# Substitutions in a minibinder against a SinR family protein

The target is a SinR family protein from Acetobacter.

Target sequence: MAVYMITYDIKVKDSFEYQPLYEAIKGISGYWCHPVESVWFVDTVRFSADDIVGKLKPFLTLRSHNGDRILVNRCTESNSGWFSKDSIDWFNSRNRTWTNPPY

Starting minibinder: SEAAELRALYQRAIALRRAGQPVSPDFLRRIYELMRRVAFDYGENGGEGTSPEEAAELVRLAQELRALQ

Structure prediction before any mutation:
Amino acid sequence: MAVYMITYDIKVKDSFEYQPLYEAIKGISGYWCHPVESVWFVDTVRFSADDIVGKLKPFLTLRSHNGDRILVNRCTESNSGWFSKDSIDWFNSRNRTWTNPPY
Amino acid sequence: SEAAELRALYQRAIALRRAGQPVSPDFLRRIYELMRRVAFDYGENGGEGTSPEEAAELVRLAQELRALQ
């Protein structure tokens, strides 16, 4: 169980063209947060960072030059920022499966 | 399958635009709703109903349709 941050750099900003990417992210977990335009968080019991990248690759134009980029990192509950109350509430929910506390 | 249906809808919309004909708002809405369902299912089930190659093709078709507007 883990919370993953998904961040991407997409060259085309038209939301219609990237709607399949957004829907695929929501399909990874029913527990997701989209606090800023290019950053999502997913809380999943099923998937690793590599699994998430593999699921999202078909929705990106991946090439060595001028292509889209994606990074997925496992996160702890430690965060700071300026974003909506809904996002803050998501991070602070007792239902988040941040990395099992070592203690 | 819903992925095959979506591909057919994209191909029809592309053909209309290449012929200089409009694609109606209702037709675009049908494409949008089906696309959301197919992409969601792909994220959830990954390849069980739609292969990675088919998903990539659907994204390419969406890009082509957009380029023709």

All structures and binding changes here are computed predictions, not laboratory measurements.

## The binder's second and third helices

Trial 1. What do Y42I and Q63A do to the starting binder?

Prediction: The variant ranks lower and is set aside. It trades an aromatic ring on helix 2 for a branched side chain and removes an amide from helix 3. Neither design can be placed reliably on the target, so contacts offer no explanation.

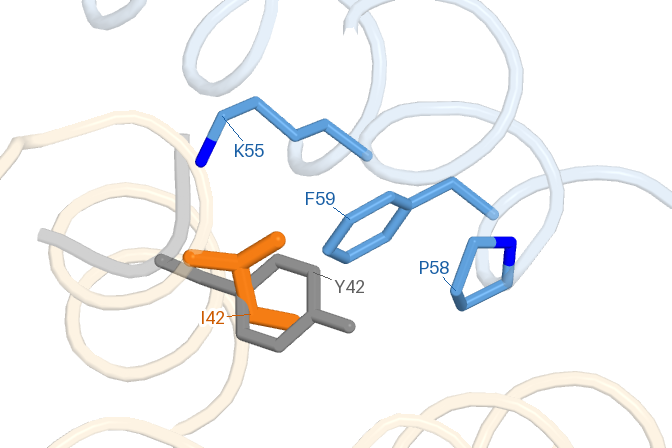
Y42I, with the old side chain in gray, the new one in orange, and target Lys55, Pro58 and Phe59 in blue. Here and below, any dashes link polar atoms that lie close in one sampled model; the discussion ignores those that don't recur across predictions.

Trial 2. How does R36M, on helix 2, fare?

Prediction: Modelled binding is far stronger, and this variant becomes the parent sequence for the next substitutions. The binder now has a well-defined position, with its Met36 against target Gln19, Pro20 and Glu23. Flexible, uncharged methionine probably suits the proline ring and neighboring side-chain carbons better than arginine does.

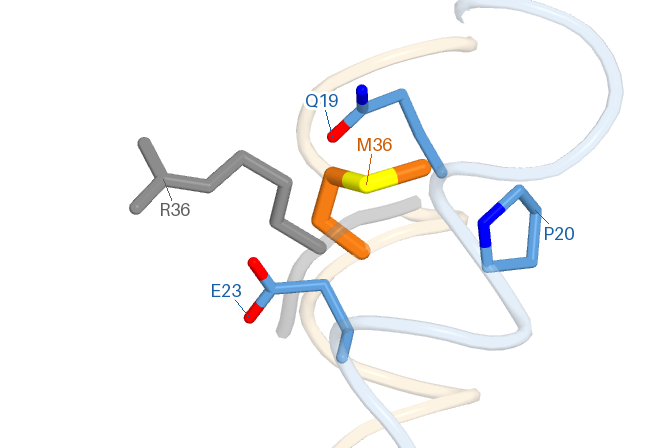
R36M beside target Gln19, Pro20 and Glu23.

## Helix 2 beside target Gly27 and Lys55

Trial 3. What happens with G43A and E44R?

Prediction: The pair is predicted to destabilize the complex greatly. Binder positions 43 and 44 keep their backbone hydrogen bonds to target Lys55 and Arg46 respectively, and 44 still touches target Gly27. The new Ala43 also meets target Ala24 and Gly27. Its methyl group may crowd a close approach, or the new positive charge may repel target Arg46; the effects cannot be separated.

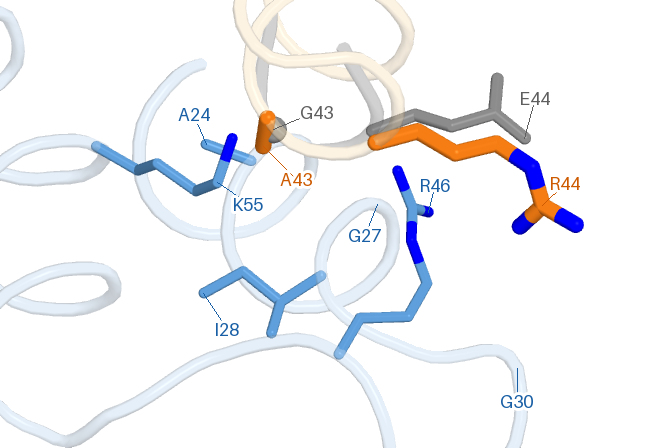
G43A and E44R among target Ala24, Gly27, Arg46 and Lys55.

Trial 4. What about A39H with F40T?

Prediction: This variant ranks far lower. In the parent sequence, Ala39 nestles against target Pro20 and Phe59, while Phe40 covers target Lys26 and Gly27. The variant has no dependable placement. Histidine may be too bulky for the first site, or threonine too small for the second.

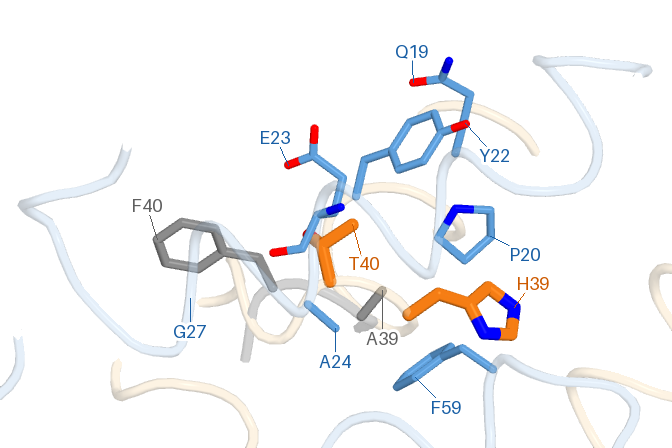
A39H and F40T overlaid on the earlier pose, near target Pro20, Glu23, Gly27 and Phe59.

Trial 5. How does the binder respond to G43E and R66N?

Prediction: Expected binding is much weaker. Binder Gly43 had a backbone hydrogen bond to target Lys55, and Arg66, on helix 3, formed a salt bridge with target Glu17. The binder's position is now uncertain. Glutamate may not fit where glycine did, and neutral asparagine cannot form a salt bridge, so either could be responsible.

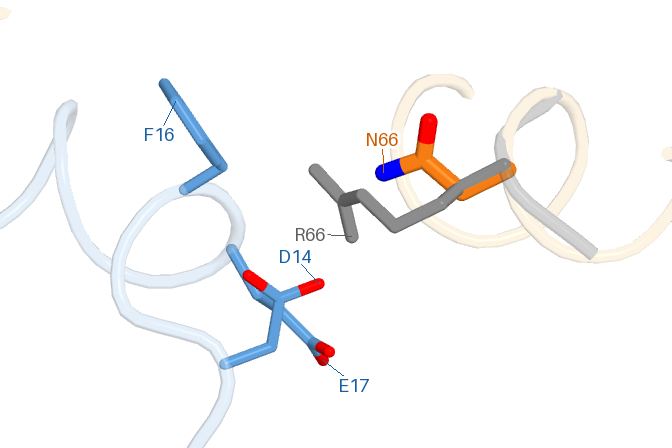
R66N overlaid on the earlier pose, with target Asp14, Phe16 and Glu17.

Trial 6. What does F40R do on its own?

Prediction: It is predicted to impair binding severely. With the Phe40 ring gone from target Lys26 and Gly27, the binder no longer docks convincingly. A glycine leaves the target's helical backbone exposed, and a flat, nonpolar ring probably covers that patch better than a charged chain.

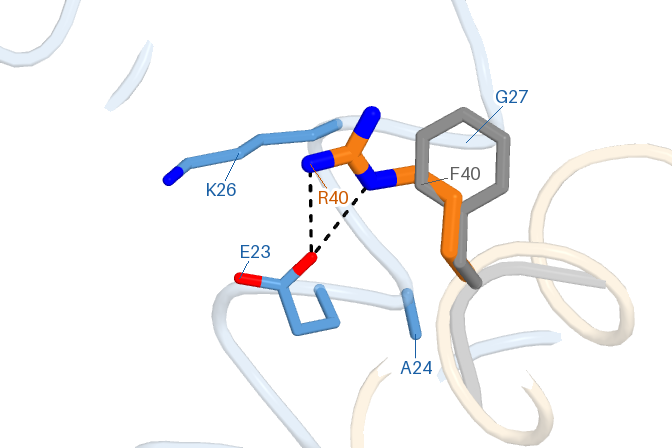
F40R with target Glu23, Ala24, Lys26 and Gly27.

Trial 7. Where does Y42E rank?

Prediction: Far lower than the parent sequence. Binder Tyr42 rests on target Lys55, Pro58 and Phe59, whereas the glutamate variant finds no clear placement. Although the lysine offers an opposite charge, the cost of burying a carboxylate beside proline and phenylalanine may outweigh it.

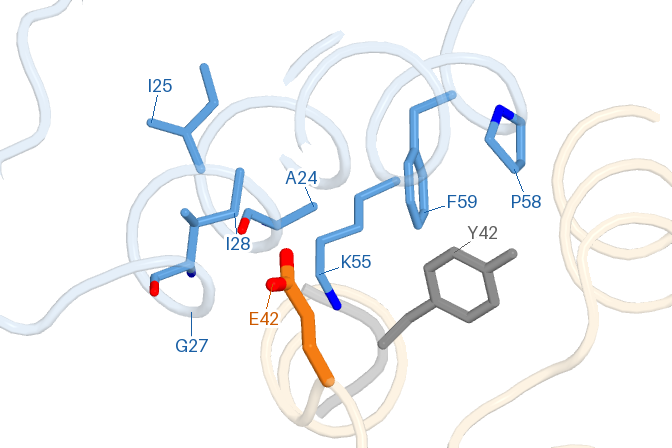
Y42E overlaid on the earlier pose, near target Ile28, Lys55, Pro58 and Phe59.

## Around target Pro58, Phe59 and Phe16

Trial 8. What is the effect of A55L, on helix 3?

Prediction: It is predicted to stabilize the complex, and joins R36M in the parent sequence. Binder Ala55 reached only target Pro58, while Leu55 reaches target Phe59 too. The longer hydrocarbon side chain plausibly shields more of this hydrophobic patch from water.

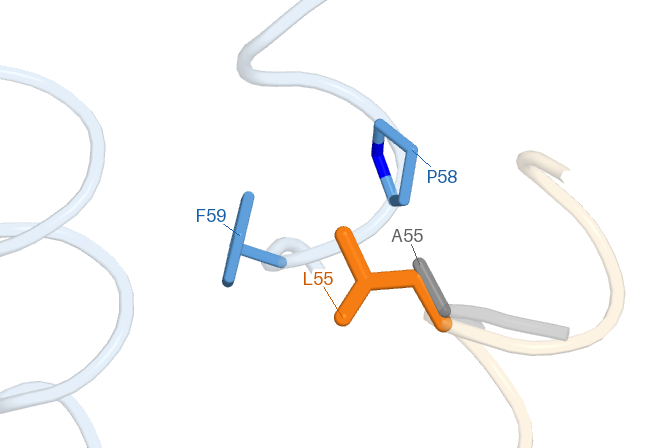
A55L beside target Pro58 and Phe59.

Trial 9. How do E2M and A39M fare together?

Prediction: The variant is expected to be a much weaker binder. Position 2, on binder helix 1, makes no lasting target contact in either form. Binder Ala39 sat against target Pro20 and Phe59, but the binder now docks differently, with Met39 touching target Lys55 and Pro58 and making a backbone hydrogen bond to that lysine. This suggests too little room at the original site, though A39M is not tested alone.

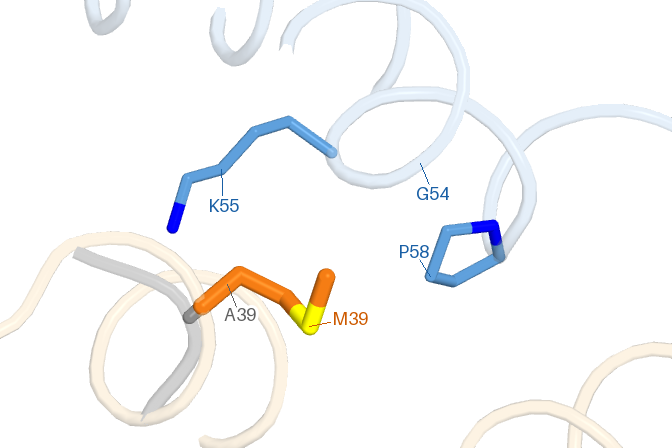
A39M with target Gly54, Lys55 and Pro58, the old binder overlaid on the new pose.

Trial 10. What does Y32L, on helix 2, change?

Prediction: The ranking is about the same, so the parent sequence keeps Tyr32. Leucine retains the contact with target Phe16 and adds Gln19. Elsewhere, binder Met36 leaves target Pro20, binder Ala56 leaves target Pro58, and binder Arg66 loses its salt bridge to target Asp14. An aromatic ring seems optional at position 32.

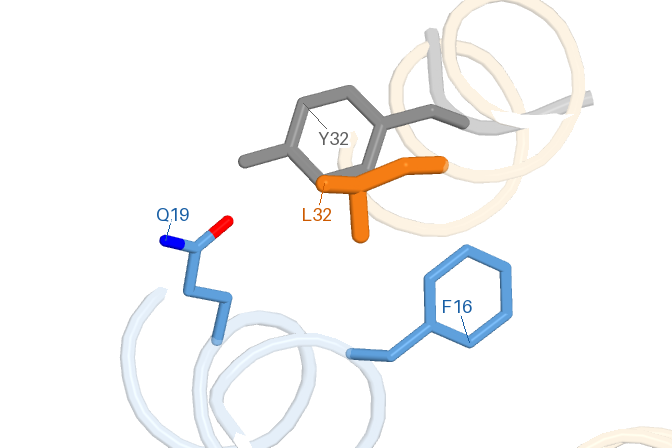
Y32L next to target Phe16 and Gln19.

Trial 11. What follows from combining Y42S and L55Y?

Prediction: Computed binding is weaker. Binder Tyr42 and Leu55 both lay against target Pro58 and Phe59. In the variant's altered pose, Ser42 has no consistent partner, and Tyr55 hydrogen-bonds to the backbone of target Gly54. Lost hydrophobic packing is a likely cause, and either substitution could contribute.

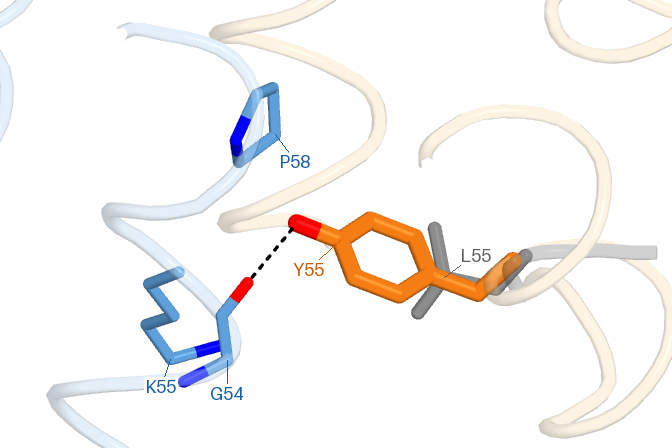
L55Y with target Gly54, Lys55 and Pro58, the old binder overlaid on the new pose.

Trial 12. How does Y42K compare with the parent sequence?

Prediction: It ranks far lower. The binder shifts, and its Lys42 only grazes target Arg46, giving up the tyrosine's contacts with target Lys55, Pro58 and Phe59. Together with Y42E, this suggests that the site tolerates neither charge.

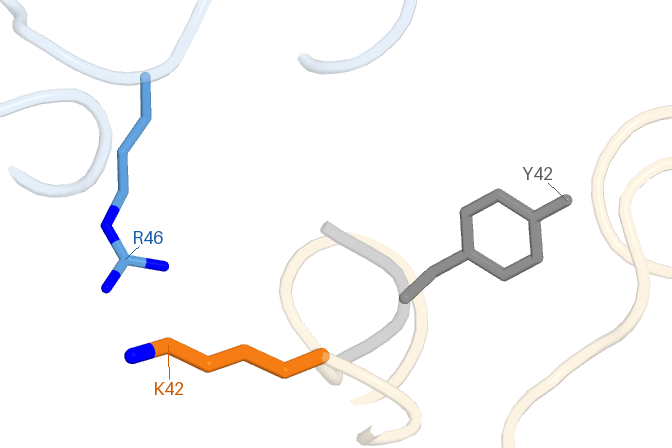
Y42K with target Arg46, the old binder overlaid on the new pose.

Trial 13. What if Y32L is paired with R66W?

Prediction: The pair is predicted to impair binding. Binder Leu32 still touches target Phe16. Binder Trp66 keeps arginine's packing against target Phe16 and Glu17, but not its salt bridges to Asp14 and Glu17. Binder Gln63 gains a hydrogen bond to target Thr61, while binder Met36 and Ala56 lose the same contacts as in trial 10. Since Y32L alone shed the Asp14 bridge without apparent cost, the missing Glu17 bridge is the likelier cause.

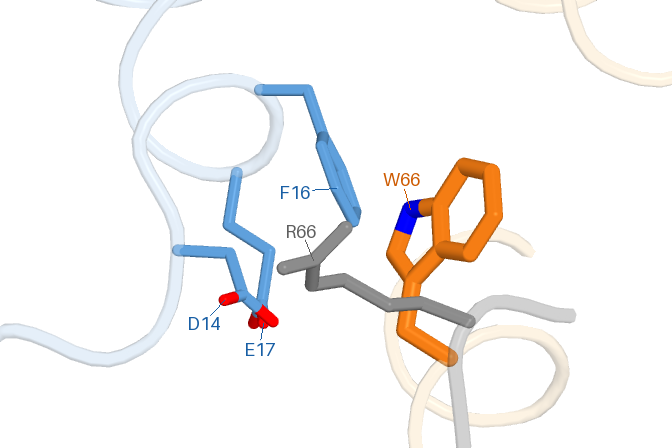
R66W beside target Asp14, Phe16 and Glu17.

Trial 14. What does A56L, on helix 3, do?

Prediction: The variant is expected to be a weaker binder. Leucine touches target Pro58, as alanine did, and finds no new partner. Meanwhile, the hydrogen bond between the backbones of binder Glu44 and target Gly27 disappears. The added bulk may nudge the binder out of its close fit.

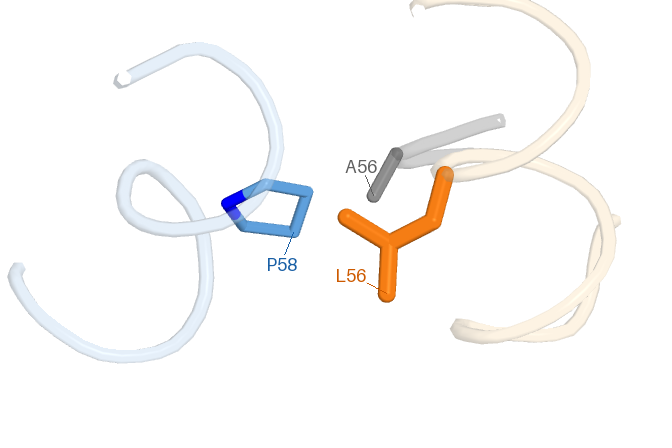
A56L next to target Pro58.

Trial 15. How about F40K with A56R?

Prediction: These substitutions are predicted to destabilize the complex. Binder Lys40 touches target Glu23 instead of the Lys26 and Gly27 that phenylalanine covered. Binder Arg56 stays on target Pro58, while binder Arg66 loses contact with target Phe16. Both substitutions put charge where nonpolar side chains sat, and F40R hints that losing the ring contributes.

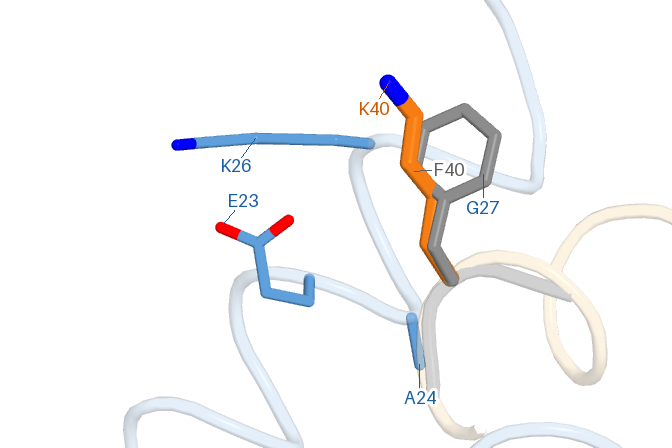
F40K with target Glu23, Ala24, Lys26 and Gly27.

## Polar contacts at target Gly27, Arg46 and Glu17

Trial 16. What is the effect of E44Q?

Prediction: Modelled binding is essentially unchanged, and the parent sequence stays. Binder Gln44 keeps the packing on target Gly27 and the backbone hydrogen bond to target Arg46, so the negative charge appears dispensable. The backbone bond to Gly27 goes, as does binder Ala56's contact with target Pro58. Losing that bond is therefore unlikely to explain A56L by itself.

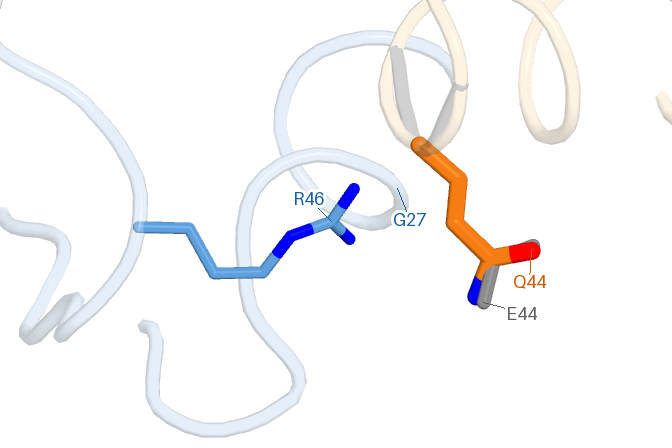
E44Q beside target Gly27 and Arg46.

Trial 17. What happens with Y42A and Q63R?

Prediction: The pair is predicted to improve binding, and both enter the parent sequence. Binder Gln63 only brushed target Glu17 and Thr61. Arg63 packs against Glu17, forms a salt bridge with it and hydrogen-bonds to Thr61, while binder Arg66 lets go of target Glu17 and Phe16.

Binder Ala42 gives up packing on target Lys55 and Pro58 but keeps Phe59, and both it and binder Asn45 gain backbone hydrogen bonds to target Lys55. A smaller side chain may let the backbone approach, and arginine may reach its partners better than glutamine, but neither substitution can be credited alone.

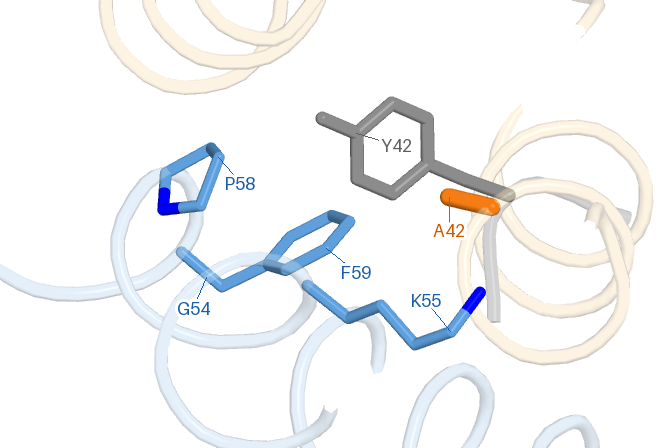
Y42A with target Gly54, Lys55, Pro58 and Phe59.

Trial 18. Where do Y32F and E44Q leave the binder?

Prediction: It ranks about level with the parent sequence, and neither substitution is kept. Binder Phe32 holds on to target Phe16 and adds Gln19. Binder Gln44 loses its packing on target Gly27 but preserves the backbone hydrogen bonds to Gly27 and Arg46. Neither the tyrosine hydroxyl nor the glutamate charge seems important.

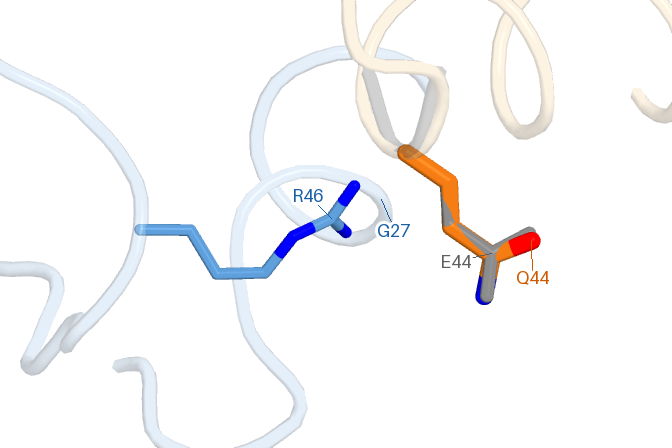
E44Q with target Gly27 and Arg46.

## The whole interface

The best design comes from trial 17. It carries R36M, Y42A, A55L and Q63R, ranks far higher than the start, and has a confidently predicted interface.

Final sequence: SEAAELRALYQRAIALRRAGQPVSPDFLRRIYELMMRVAFDAGENGGEGTSPEELAELVRLARELRALQ

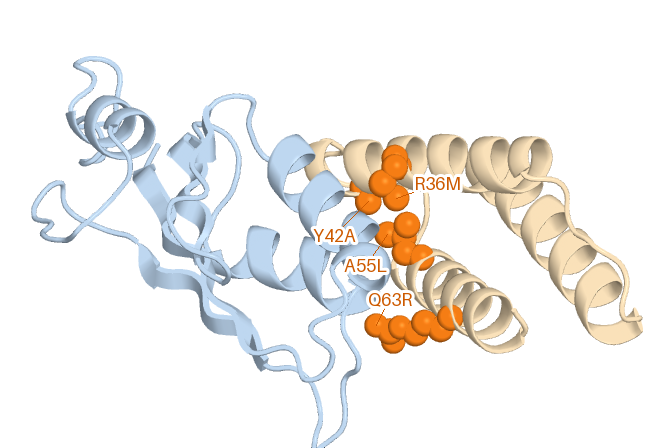
The final complex, with the target in pale blue, the binder in pale orange, and side chains that differ from the start as orange spheres.

On binder helix 2, the predictions favor methionine at 36, against target Gln19, Pro20 and Glu23, and phenylalanine at 40, over target Lys26 and Gly27. Binder Met35 adds packing on target Pro20. Small residues at binder positions 39, 42 and 43 appear to suit the close approach to target Phe59 and Lys55, though that evidence comes from paired substitutions. Binder position 32 accepts tyrosine, leucine or phenylalanine, and 44 accepts glutamate or glutamine.

On helix 3, they favor nonpolar cover for target Pro58 and Phe59 from binder Leu55, Ala56 and Val59. They also favor positive charge facing the target's acidic residues, with binder Arg63 meeting Glu17 and binder Arg66 meeting Asp14. The Glu17 pairing appears to matter more.

The predictions argue against arginine at binder positions 36 and 40, either charge at 42, and leucine at 56. Less certainly, they also disfavor larger side chains at 39 and 43.